A protein surface that mixes oily side chains with positive charges poses a double problem. A partner has to cover the nonpolar groups closely enough to exclude water, yet leave the charges either solvated or paired. The site in this case, on the DUF7793 domain-containing protein from Saprospira grandis, was such a surface, and the binder was a helical miniprotein of 86 residues.

Target sequence: MNLKELGQVGPTIYYLRKDGVIHTVTTDPQAIQLDLMIANFEFIKQLAIERKQALRMLTDFSGSQKMGKAERDFLKSEQMKTYAPYILGTALVTPNFLSRMIGNFVMSVSTNNHNVKLFGQEEQAVHWLLQLPSRIV

Starting binder sequence: MLSPEARRDAAALARIVARGETPTREQLERLLELLREVRASGADEFRDEIDRALEFGQDFIDLGNYRGAAPAIEQLAYILRALRRR

The two are predicted to dock like this:
């Protein structure tokens, strides 16, 4: 896969696709606790500012994430809303029942923040992301 | 092993999801009861899946998003099929 690596936050690696979509790959999703979740959103914000454009995010959502109460509360929080301007949309690729359930939660609490949608296949996720109108940051 | 009643209820929940219907609050509460019964029966290989289905299932009930919990019903059905193959 010919992707340009943009950086890494803990176990999460950020790749730039040729189509401009930002693809994240996480090597140890169970290691992602609240501090790393926030660090990932700070990285996304910085990346959007550098690119002067809200990001099209493609995330492999394996369902191995713990996502305890602190993480769930953060996703509902006002602090989380401060990252919404930097994200054009987030496509979660959810290959199994658990990942779909967790993804449904993320989508449900993100209703007033930014576009989050679940997909069974990466191709459909990318297609959706590319249809979103660009937004300058 | 689940009682005949519990197995019947699990099958009924699975049919609701297979038809694309949204579960009611009562049906989701029944789902949580069934998940606890399976956990208590010693299905250790599925403990993480069951615990997360219980946590998120309750979250969806609290949010009033009953459709969002449908994958938890599918998870229960999968676990029961896997346990029957033992």
């Amino acid at each position: 896969m010919n992707l340009k690596e943009l950086g890494q936050v803990g176990p999460t690696i950020y790749y730039l696709r040729k189509d401009g979509v930002i693809h994240t790959v996480t090597t140890d999703p169970q290691a992602i606790q609240l501090d790393l979740m926030i660090a990932n959103f700070e990285f996304i914000k910085q990346l959007a500012i550098e690119r002067k454009q809200a990001l099209r995010m493609l995330t492999d959502f394996s369902g191995s994430q713990k996502m305890g109460k602190a993480e769930r509360d953060f996703l509902k929080s006002e602090q989380m809303k401060t990252y919404a301007p930097y994200i054009l949309g987030t496509a979660l690729v959810t290959p199994n029942f658990l990942s779909r359930m967790i993804g449904n939660f993320v989508m449900s609490v993100s209703t007033n923040n930014h576009n989050v949608k679940l997909f069974g296949q990466e191709e459909q996720a990318v297609h959706w992301l590319l249809q979103l109108p660009s937004r300058i940051v | 092993m689940l009682s005949p009643e519990a197995r019947r209820d699990a099958a009924a929940l699975a049919r609701i999801v297979a038809r694309g219907e949204t579960p009611t609050r009562e049906q989701l509460e029944r789902l949580l009861e069934l998940l606890r019964e399976v956990r208590a029966s010693g299905a250790d290989e599925f403990r993480d899946e069951i615990d997360r289905a219980l946590e998120f299932g309750q979250d969806f009930i609290d949010l009033g998003n009953y459709r969002g919990a449908a994958p938890a019903i599918e998870q229960l059905a999968y676990i029961l099929r896997a346990l029957r193959r033992r």

Every structure and binding effect described here was computed, and none was measured.

The target offered a largely nonpolar helical face made of Phe97, Leu98, Met101, Ile102 and Phe105. Around it lay the basic Arg72 and Arg100, the polar Asn104 and Ser108, and a loop carrying Lys66 and Met67. The starting binder met this site with its third and fourth helices and the loop between them. A script chose the edits, each time altering the best design so far, called here the current lead.

## Design 1: D59W and Q75M

D59W and Q75M were examined together, and the predicted verdict was much weaker binding. In the starting binder, Asp59 on helix 3 formed a salt bridge with the target's Arg72 and lay against its Phe105, while Gln75 on helix 4 touched the target's Phe97. The edited binder could not be placed reliably, so its contacts were unknown. Tryptophan removed a charge partner and added considerable bulk, a plausible cost, but the pair could not show which edit was responsible.

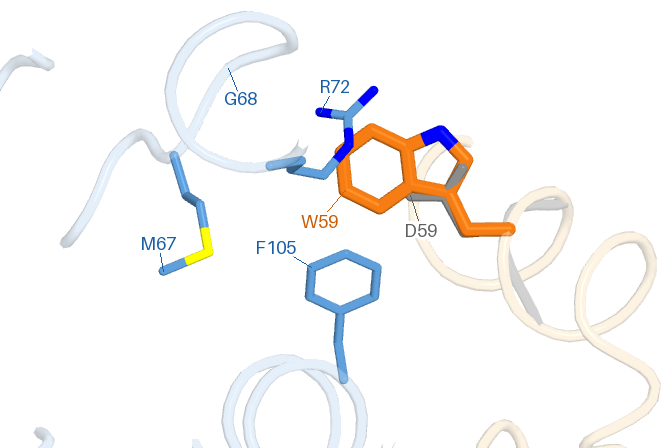
D59W overlaid on the earlier pose near the target's Arg72 and Phe105, with the old side chain gray, the new one orange and target residues blue. Only one of the repeated predictions is pictured each time, with dashes for its possible hydrogen bonds; the text counts only contacts that most of the models share.

## Design 2: Q75D

Q75D appeared to leave predicted affinity far lower. The binder's neutral Gln75 had rested against the target's Phe97, and with aspartate there, no dependable binding arrangement emerged. A carboxylate is costly to strip of water, and an aromatic ring offers little in return, which probably made this a poor place for a negative charge.

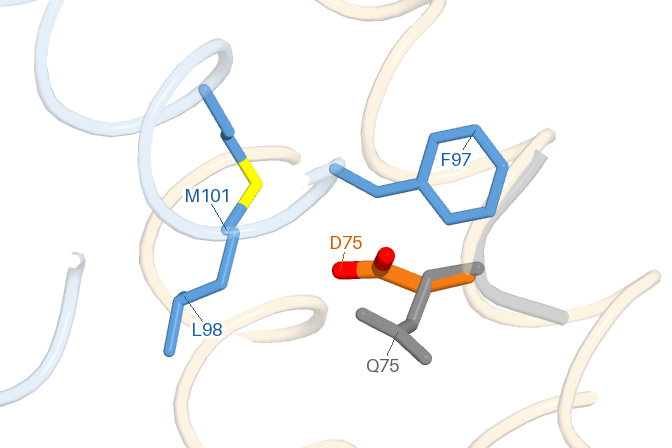
Q75D overlaid on the earlier pose, beside the target's Phe97, Leu98 and Met101.

## Design 3: E74D

Modelling of E74D placed it below the current lead. Glu74, on the binder's helix 4, had lain along the target's Phe97 and formed a salt bridge with its Arg100. Aspartate kept the charge on a chain one carbon shorter, and the position of the binder became uncertain. The shorter chain may have held the carboxylate too near the ring and too far from the arginine.

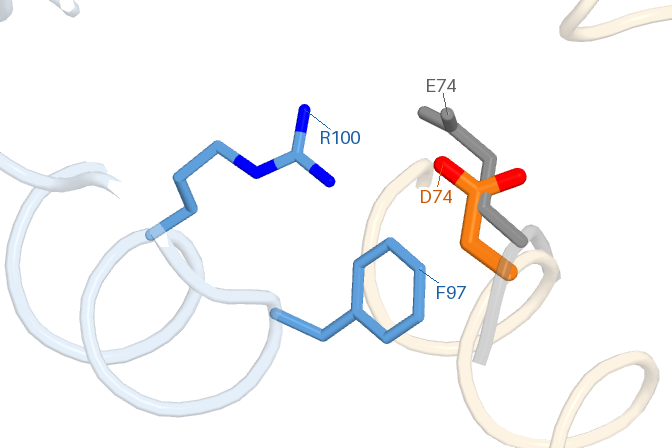
E74D with the target's Phe97 and Arg100.

## Design 4: F56Y and E74V

For F56Y with E74V, the predicted call was a steep fall in binding. Phe56, on the binder's helix 3, had occupied the middle of the site among the target's Met67, Arg72, Met101, Ile102 and Phe105. Tyrosine brought a hydroxyl to this mostly oily setting. Valine gave up the salt bridge from Glu74 to the target's Arg100, and its branched side chain is poorly suited to helices. Either might have mattered, and the modelled complex was too uncertain to tell.

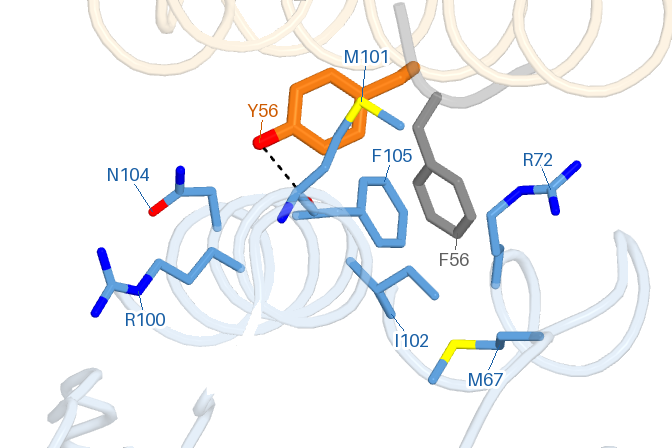
F56Y among the target's Met67, Arg72, Met101, Ile102 and Phe105.

## Design 5: F56K and Y78M

F56K and Y78M together seemed to lower computed affinity greatly. Lysine put a positive charge where the binder's Phe56 had met nonpolar groups and the target's Arg72, itself positive. Methionine replaced Tyr78, the helix 4 ring that had leaned on the target's Phe97. No trustworthy complex resulted. The lysine was the likelier culprit on chemical grounds, although it was not tested separately.

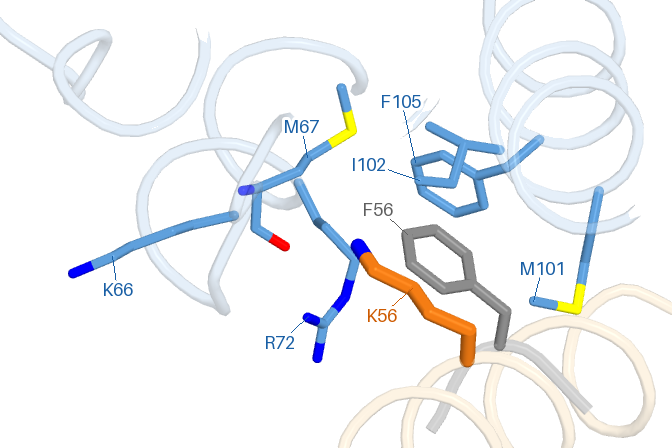
F56K overlaid on the earlier pose, with the target's Met67, Arg72, Met101, Ile102 and Phe105.

## Design 6: R52Q and E74G

The prediction for R52Q with E74G put it above the current lead, and both edits were carried forward. Arg52, on the binder's helix 3, had lain against the target's Lys66 and Leu98. Glutamine kept those contacts, added a hydrogen bond to the backbone of the target's Met67, and removed a positive charge from beside a lysine. Gly74 only grazed the target's Phe97 and could not pair with its Arg100. The glutamine plausibly supplied the gain, but the firmer lesson was that a design could advance without that salt bridge.

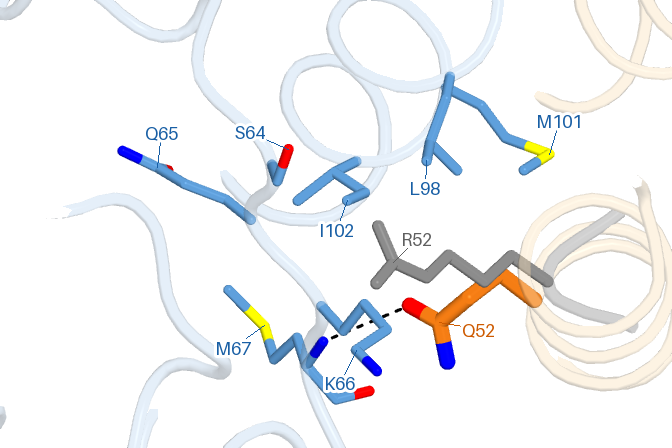
R52Q beside the target's Lys66, Met67 and Leu98.

## Design 7: E55W

E55W was tried alone and was predicted to reduce binding. Glu55, on the binder's helix 3, had formed a salt bridge with the target's Arg72. Tryptophan can stack against arginine, but here it made only glancing contact with Arg72 and the target's Met67. A well-placed ion pair had apparently been exchanged for a large ring with little to cover.

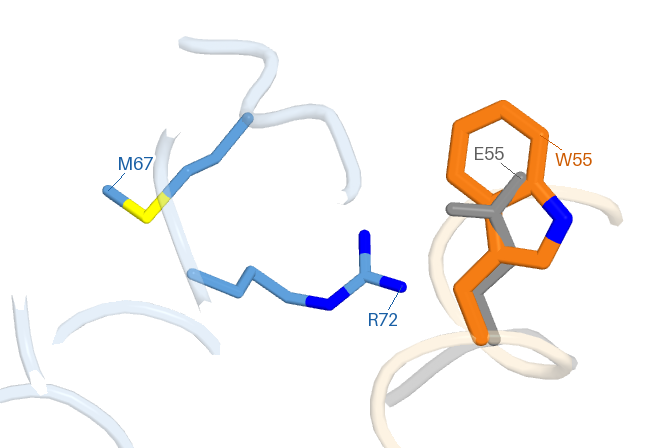
E55W with the target's Met67 and Arg72.

## Design 8: Q52M and F56Y

With Q52M and F56Y, modelled affinity appeared to drop. The binder's Met52 still touched the target's Lys66 and Leu98 and reached Ile102, but the hydrogen bond to the Met67 backbone was gone. Tyr56 kept the same neighbours as phenylalanine. Elsewhere, the binder's Ala53 parted from the target's Met101, Gln75 left Phe97, and Asn65 lost its hydrogen bond to Ser108. These scattered losses suggested a shift in how the binder sat, which either edit could have caused.

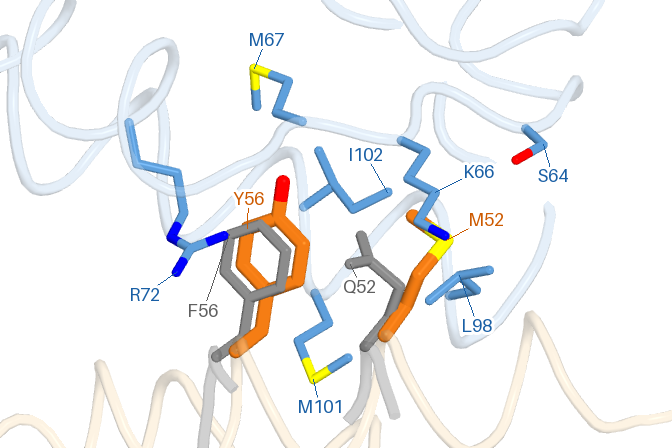
F56Y and Q52M with the target's Lys66, Met67, Arg72, Leu98, Met101 and Ile102.

## Design 9: Q75M

Computation placed Q75M, on its own, ahead of the current lead, and the edit was kept. The binder's Gln75 had touched the target's Phe97 and, in that lead, was hydrogen-bonded to the backbone of its Leu98. Methionine gave up the bond and nestled against both residues. A flexible nonpolar chain apparently suited this patch better than an amide, in keeping with the poor showing of aspartate. The result also pointed to D59W as the likely trouble in Design 1, though the background had since changed.

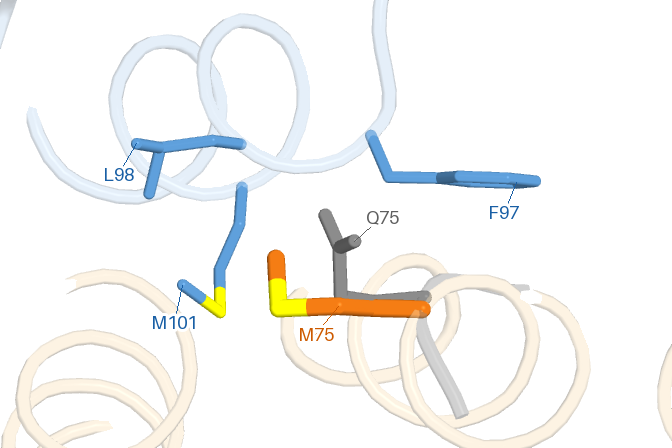
Q75M beside the target's Phe97, Leu98 and Met101.

## Design 10: E55D and M75D

The forecast for E55D with M75D was sharply reduced binding. The binder's Asp55 still touched the target's Arg72 but no longer formed the salt bridge, presumably for lack of reach. Asp75 remained against the target's Phe97 and Leu98, setting a charge on an oily surface as in Design 2. The binder's Gln52 also lost contact with Leu98, Ala53 with Met101, and the Gly68 backbone no longer hydrogen-bonded to the target's Asn104. Both edits may have contributed.

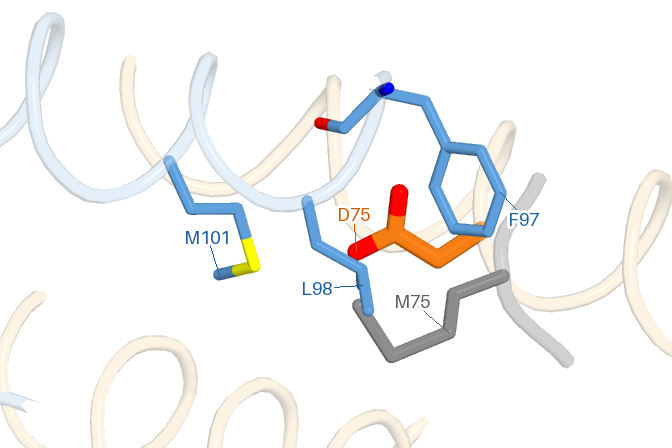
M75D with the target's Phe97, Leu98 and Met101.

## Design 11: F60L and L63E

F60L and L63E seemed to leave expected affinity far below that of the current lead. Both positions lay late in the binder's helix 3, where Phe60 had covered the target's Asn104 and Phe105, and Leu63 had also met Phe105. The calculation gave no credible placement for the new binder. Shrinking one nonpolar side chain and charging the other probably spoiled the cover around the target's ring, in unknown proportions.

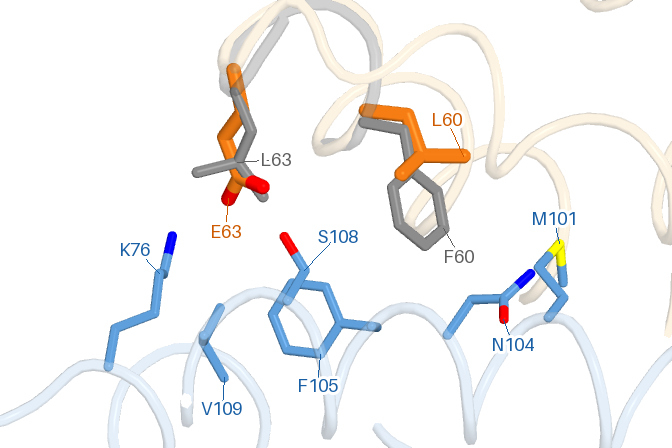
F60L and L63E overlaid on the earlier pose, near the target's Asn104, Phe105 and Ser108.

## Design 12: F56D

Modelling put F56D far behind the current lead. The binder's Phe56 had been surrounded by the target's Met67, Met101, Ile102 and Phe105, with Arg72 alongside, and aspartate left the complex without a well-defined arrangement. Even a nearby arginine apparently could not repay the loss of nonpolar surface and the burial of a carboxylate. Together with Design 5, this suggested that neither sign of charge suited the position.

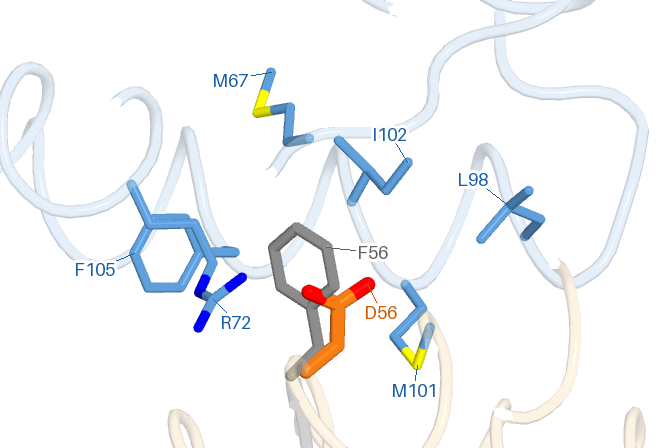
F56D overlaid on the earlier pose, among the target's Met67, Arg72, Met101, Ile102 and Phe105.

## Design 13: Q52L and A53L

Q52L and A53L were assessed as a pair, and the predicted call was a large loss of binding. The binder's Leu52 retained only the target's Leu98, giving up Lys66, Met67 and the backbone hydrogen bond that glutamine had made. Leu53 touched the target's Met101, as alanine already had, while the binder's Met75 lost contact with Leu98. As in Design 8, a nonpolar residue at 52 could not satisfy the backbone of the target's loop, and the added bulk at 53 may also have crowded the interface.

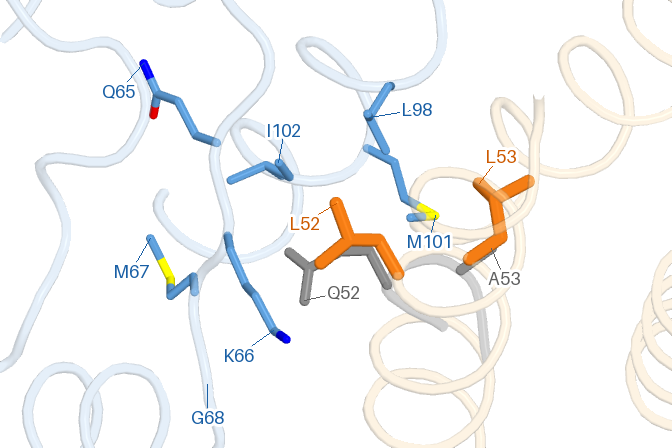
Q52L and A53L with the target's Lys66, Met67, Leu98 and Met101.

## Design 14: G57I and G74E

G57I and G74E appeared to raise predicted affinity, and this design became the current lead. The binder's restored Glu74 again lay along the target's Phe97 and paired with its Arg100. Position 57, in helix 3, made no consistent contact with the target as either glycine or isoleucine. The binder's Ala72 gained contact with the target's Met101, while Met75 lost Leu98. The recovered salt bridge was a reasonable explanation, but replacing glycines may also have steadied both helices, and neither edit was isolated.

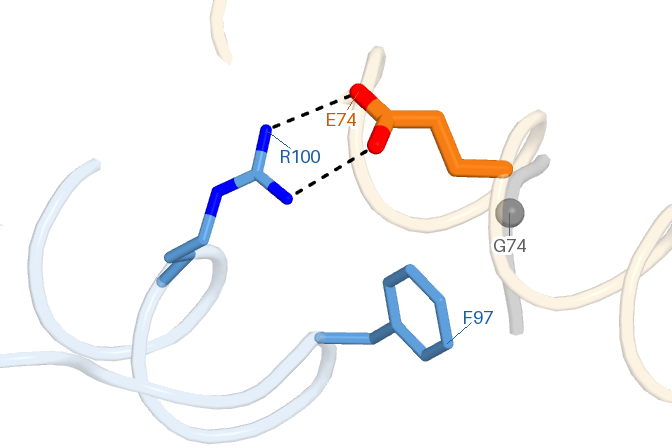
G74E with the target's Phe97 and Arg100.

## Design 15: A53Y and A72N

The calculations ranked A53Y with A72N below the current lead. Both binder alanines had faced the target's Met101. Tyr53 touched it more fully, whereas Asn72 on helix 4 only brushed it. Near the target's loop, the binder's Asp48 lost a salt bridge to Lys66, and Gln52 left Leu98. At the other end, the binder's Asp59 gained a salt bridge to the target's Lys76, and Phe60 and Asn65 made new contacts with Ser108. The larger side chains may have tilted the binder, exchanging contacts without improving the fit.

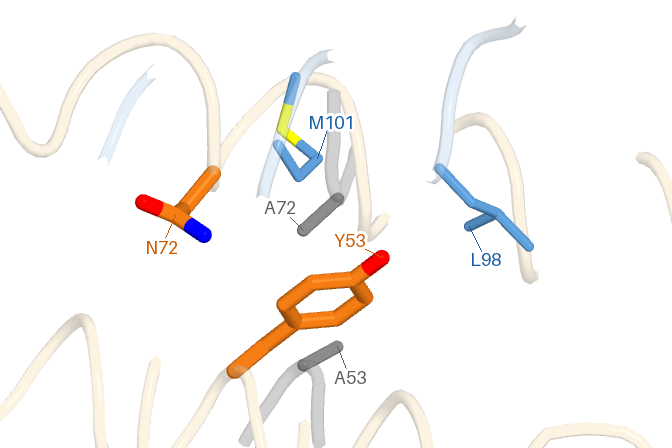
A53Y and A72N beside the target's Leu98 and Met101.

## Design 16: D59K and E74R

For D59K with E74R, the computed verdict was far weaker binding. The binder's Asp59 had paired with the target's Arg72 and touched Phe105, while Glu74 had paired with Arg100 and touched Phe97. With both charges reversed, no convincing complex was found. Repulsion from the arginines was the natural inference, since the edits went beyond removing salt bridges and brought like charges together.

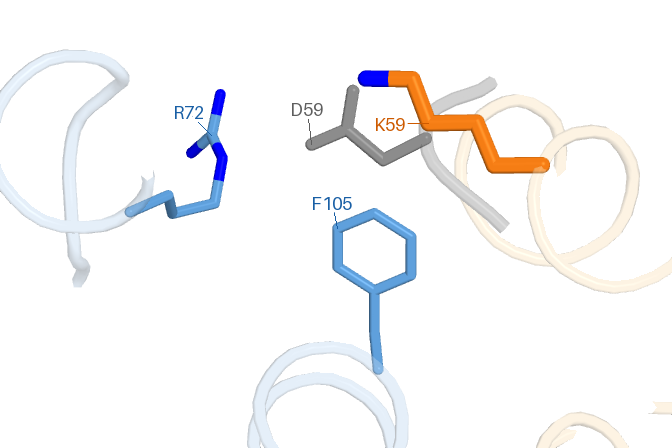
D59K with the target's Arg72 and Phe105.

## Design 17: F60V

F60V seemed to leave modelled affinity much lower. In the current lead, the binder's Phe60 spanned the target's Met101, Asn104 and Phe105, whereas valine kept no lasting contact with the target. The binder's Ala72 also lost Met101, and a new salt bridge from Asp59 to the target's Lys76 did not compensate. Nonpolar character alone was evidently insufficient. The position probably needed the reach and broad face of a ring, consistent with the design that carried leucine there.

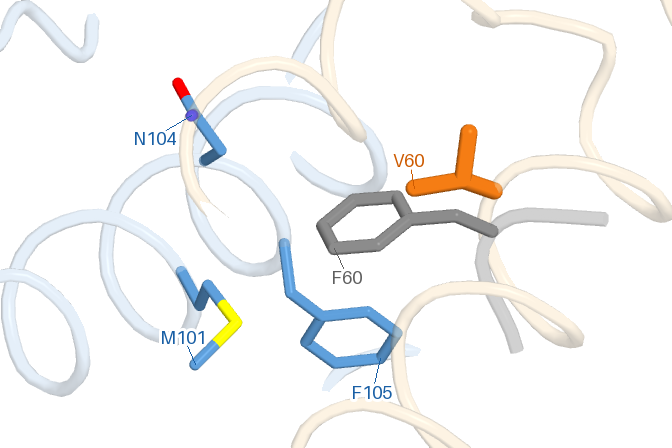
F60V with the target's Met101, Asn104 and Phe105.

## Design 18: F56L and G68A

Modelling placed F56L with G68A above the current lead, and both edits were retained. The binder's Leu56 gave up the target's Met67 and Arg72 but held the nonpolar cluster of Met101, Ile102 and Phe105. Ala68, on helix 4, kept the backbone hydrogen bond to the target's Asn104 and added contact through its methyl group. The salt bridge from the binder's Asp48 to the target's Lys66 disappeared. Alanine may have firmed the helix, or leucine may have fitted more comfortably. Credit could not be divided, but position 56 evidently did not need to be aromatic.

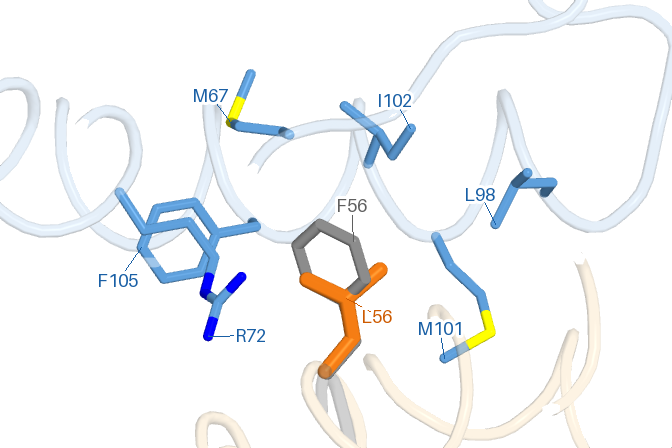
F56L among the target's Met67, Arg72, Leu98, Met101, Ile102 and Phe105.

## The final design and what the site favoured

Design 18 was the best overall and was predicted to bind far better than the starting binder, with a confidently modelled interface. It carried R52Q, F56L, G57I, G68A and Q75M, and Glu74 had been removed and then restored.

Final binder sequence: MLSPEARRDAAALARIVARGETPTREQLERLLELLREVRASGADEFRDEIDQALELIQDFIDLGNYRAAAPAIEMLAYILRALRRR

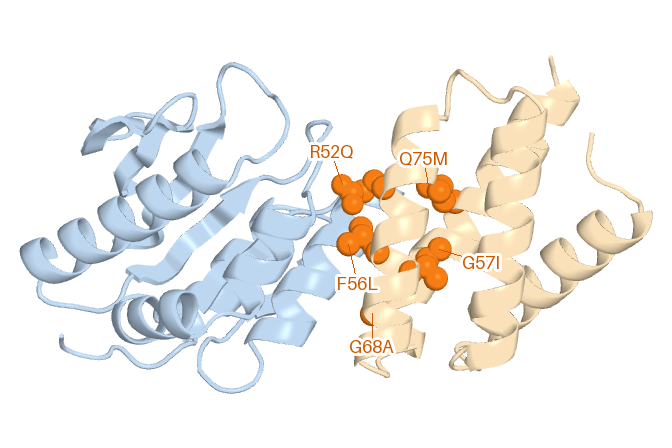
The whole final complex, with the target pale blue, the binder pale orange and the side chains that differ from the start shown as orange spheres.

The predictions favoured continuous nonpolar cover over the target's helical face. On the binder, this meant leucine or phenylalanine at 56 against Met101, Ile102 and Phe105, a phenylalanine at 60 with Leu63 beside it, and Met75 and Tyr78 against Phe97. The preferences for phenylalanine over valine at 60 and methionine over glutamine at 75 rested on single edits. Alanines at 53 and 72 sufficed to meet Met101, with Pro71 also in contact.

Around that core, the predictions favoured polar groups of the right reach. The binder's Glu55 and Asp59 paired with the target's Arg72, and Glu74 with Arg100, although that last bridge was dispensable in one background. Neutral Gln52 bonded to the target's Met67 backbone, the Ala68 backbone to Asn104, and Asn65 to Ser108.

The predictions argued most clearly against aspartate at binder positions 56 and 75, a small side chain at 60, tryptophan at 55, and shortening Glu74 to aspartate. On the less certain evidence of paired edits, they also disfavoured positive charges facing the target's arginines, tyrosine at 56, nonpolar replacements for Gln52, and extra bulk at 53 or 72.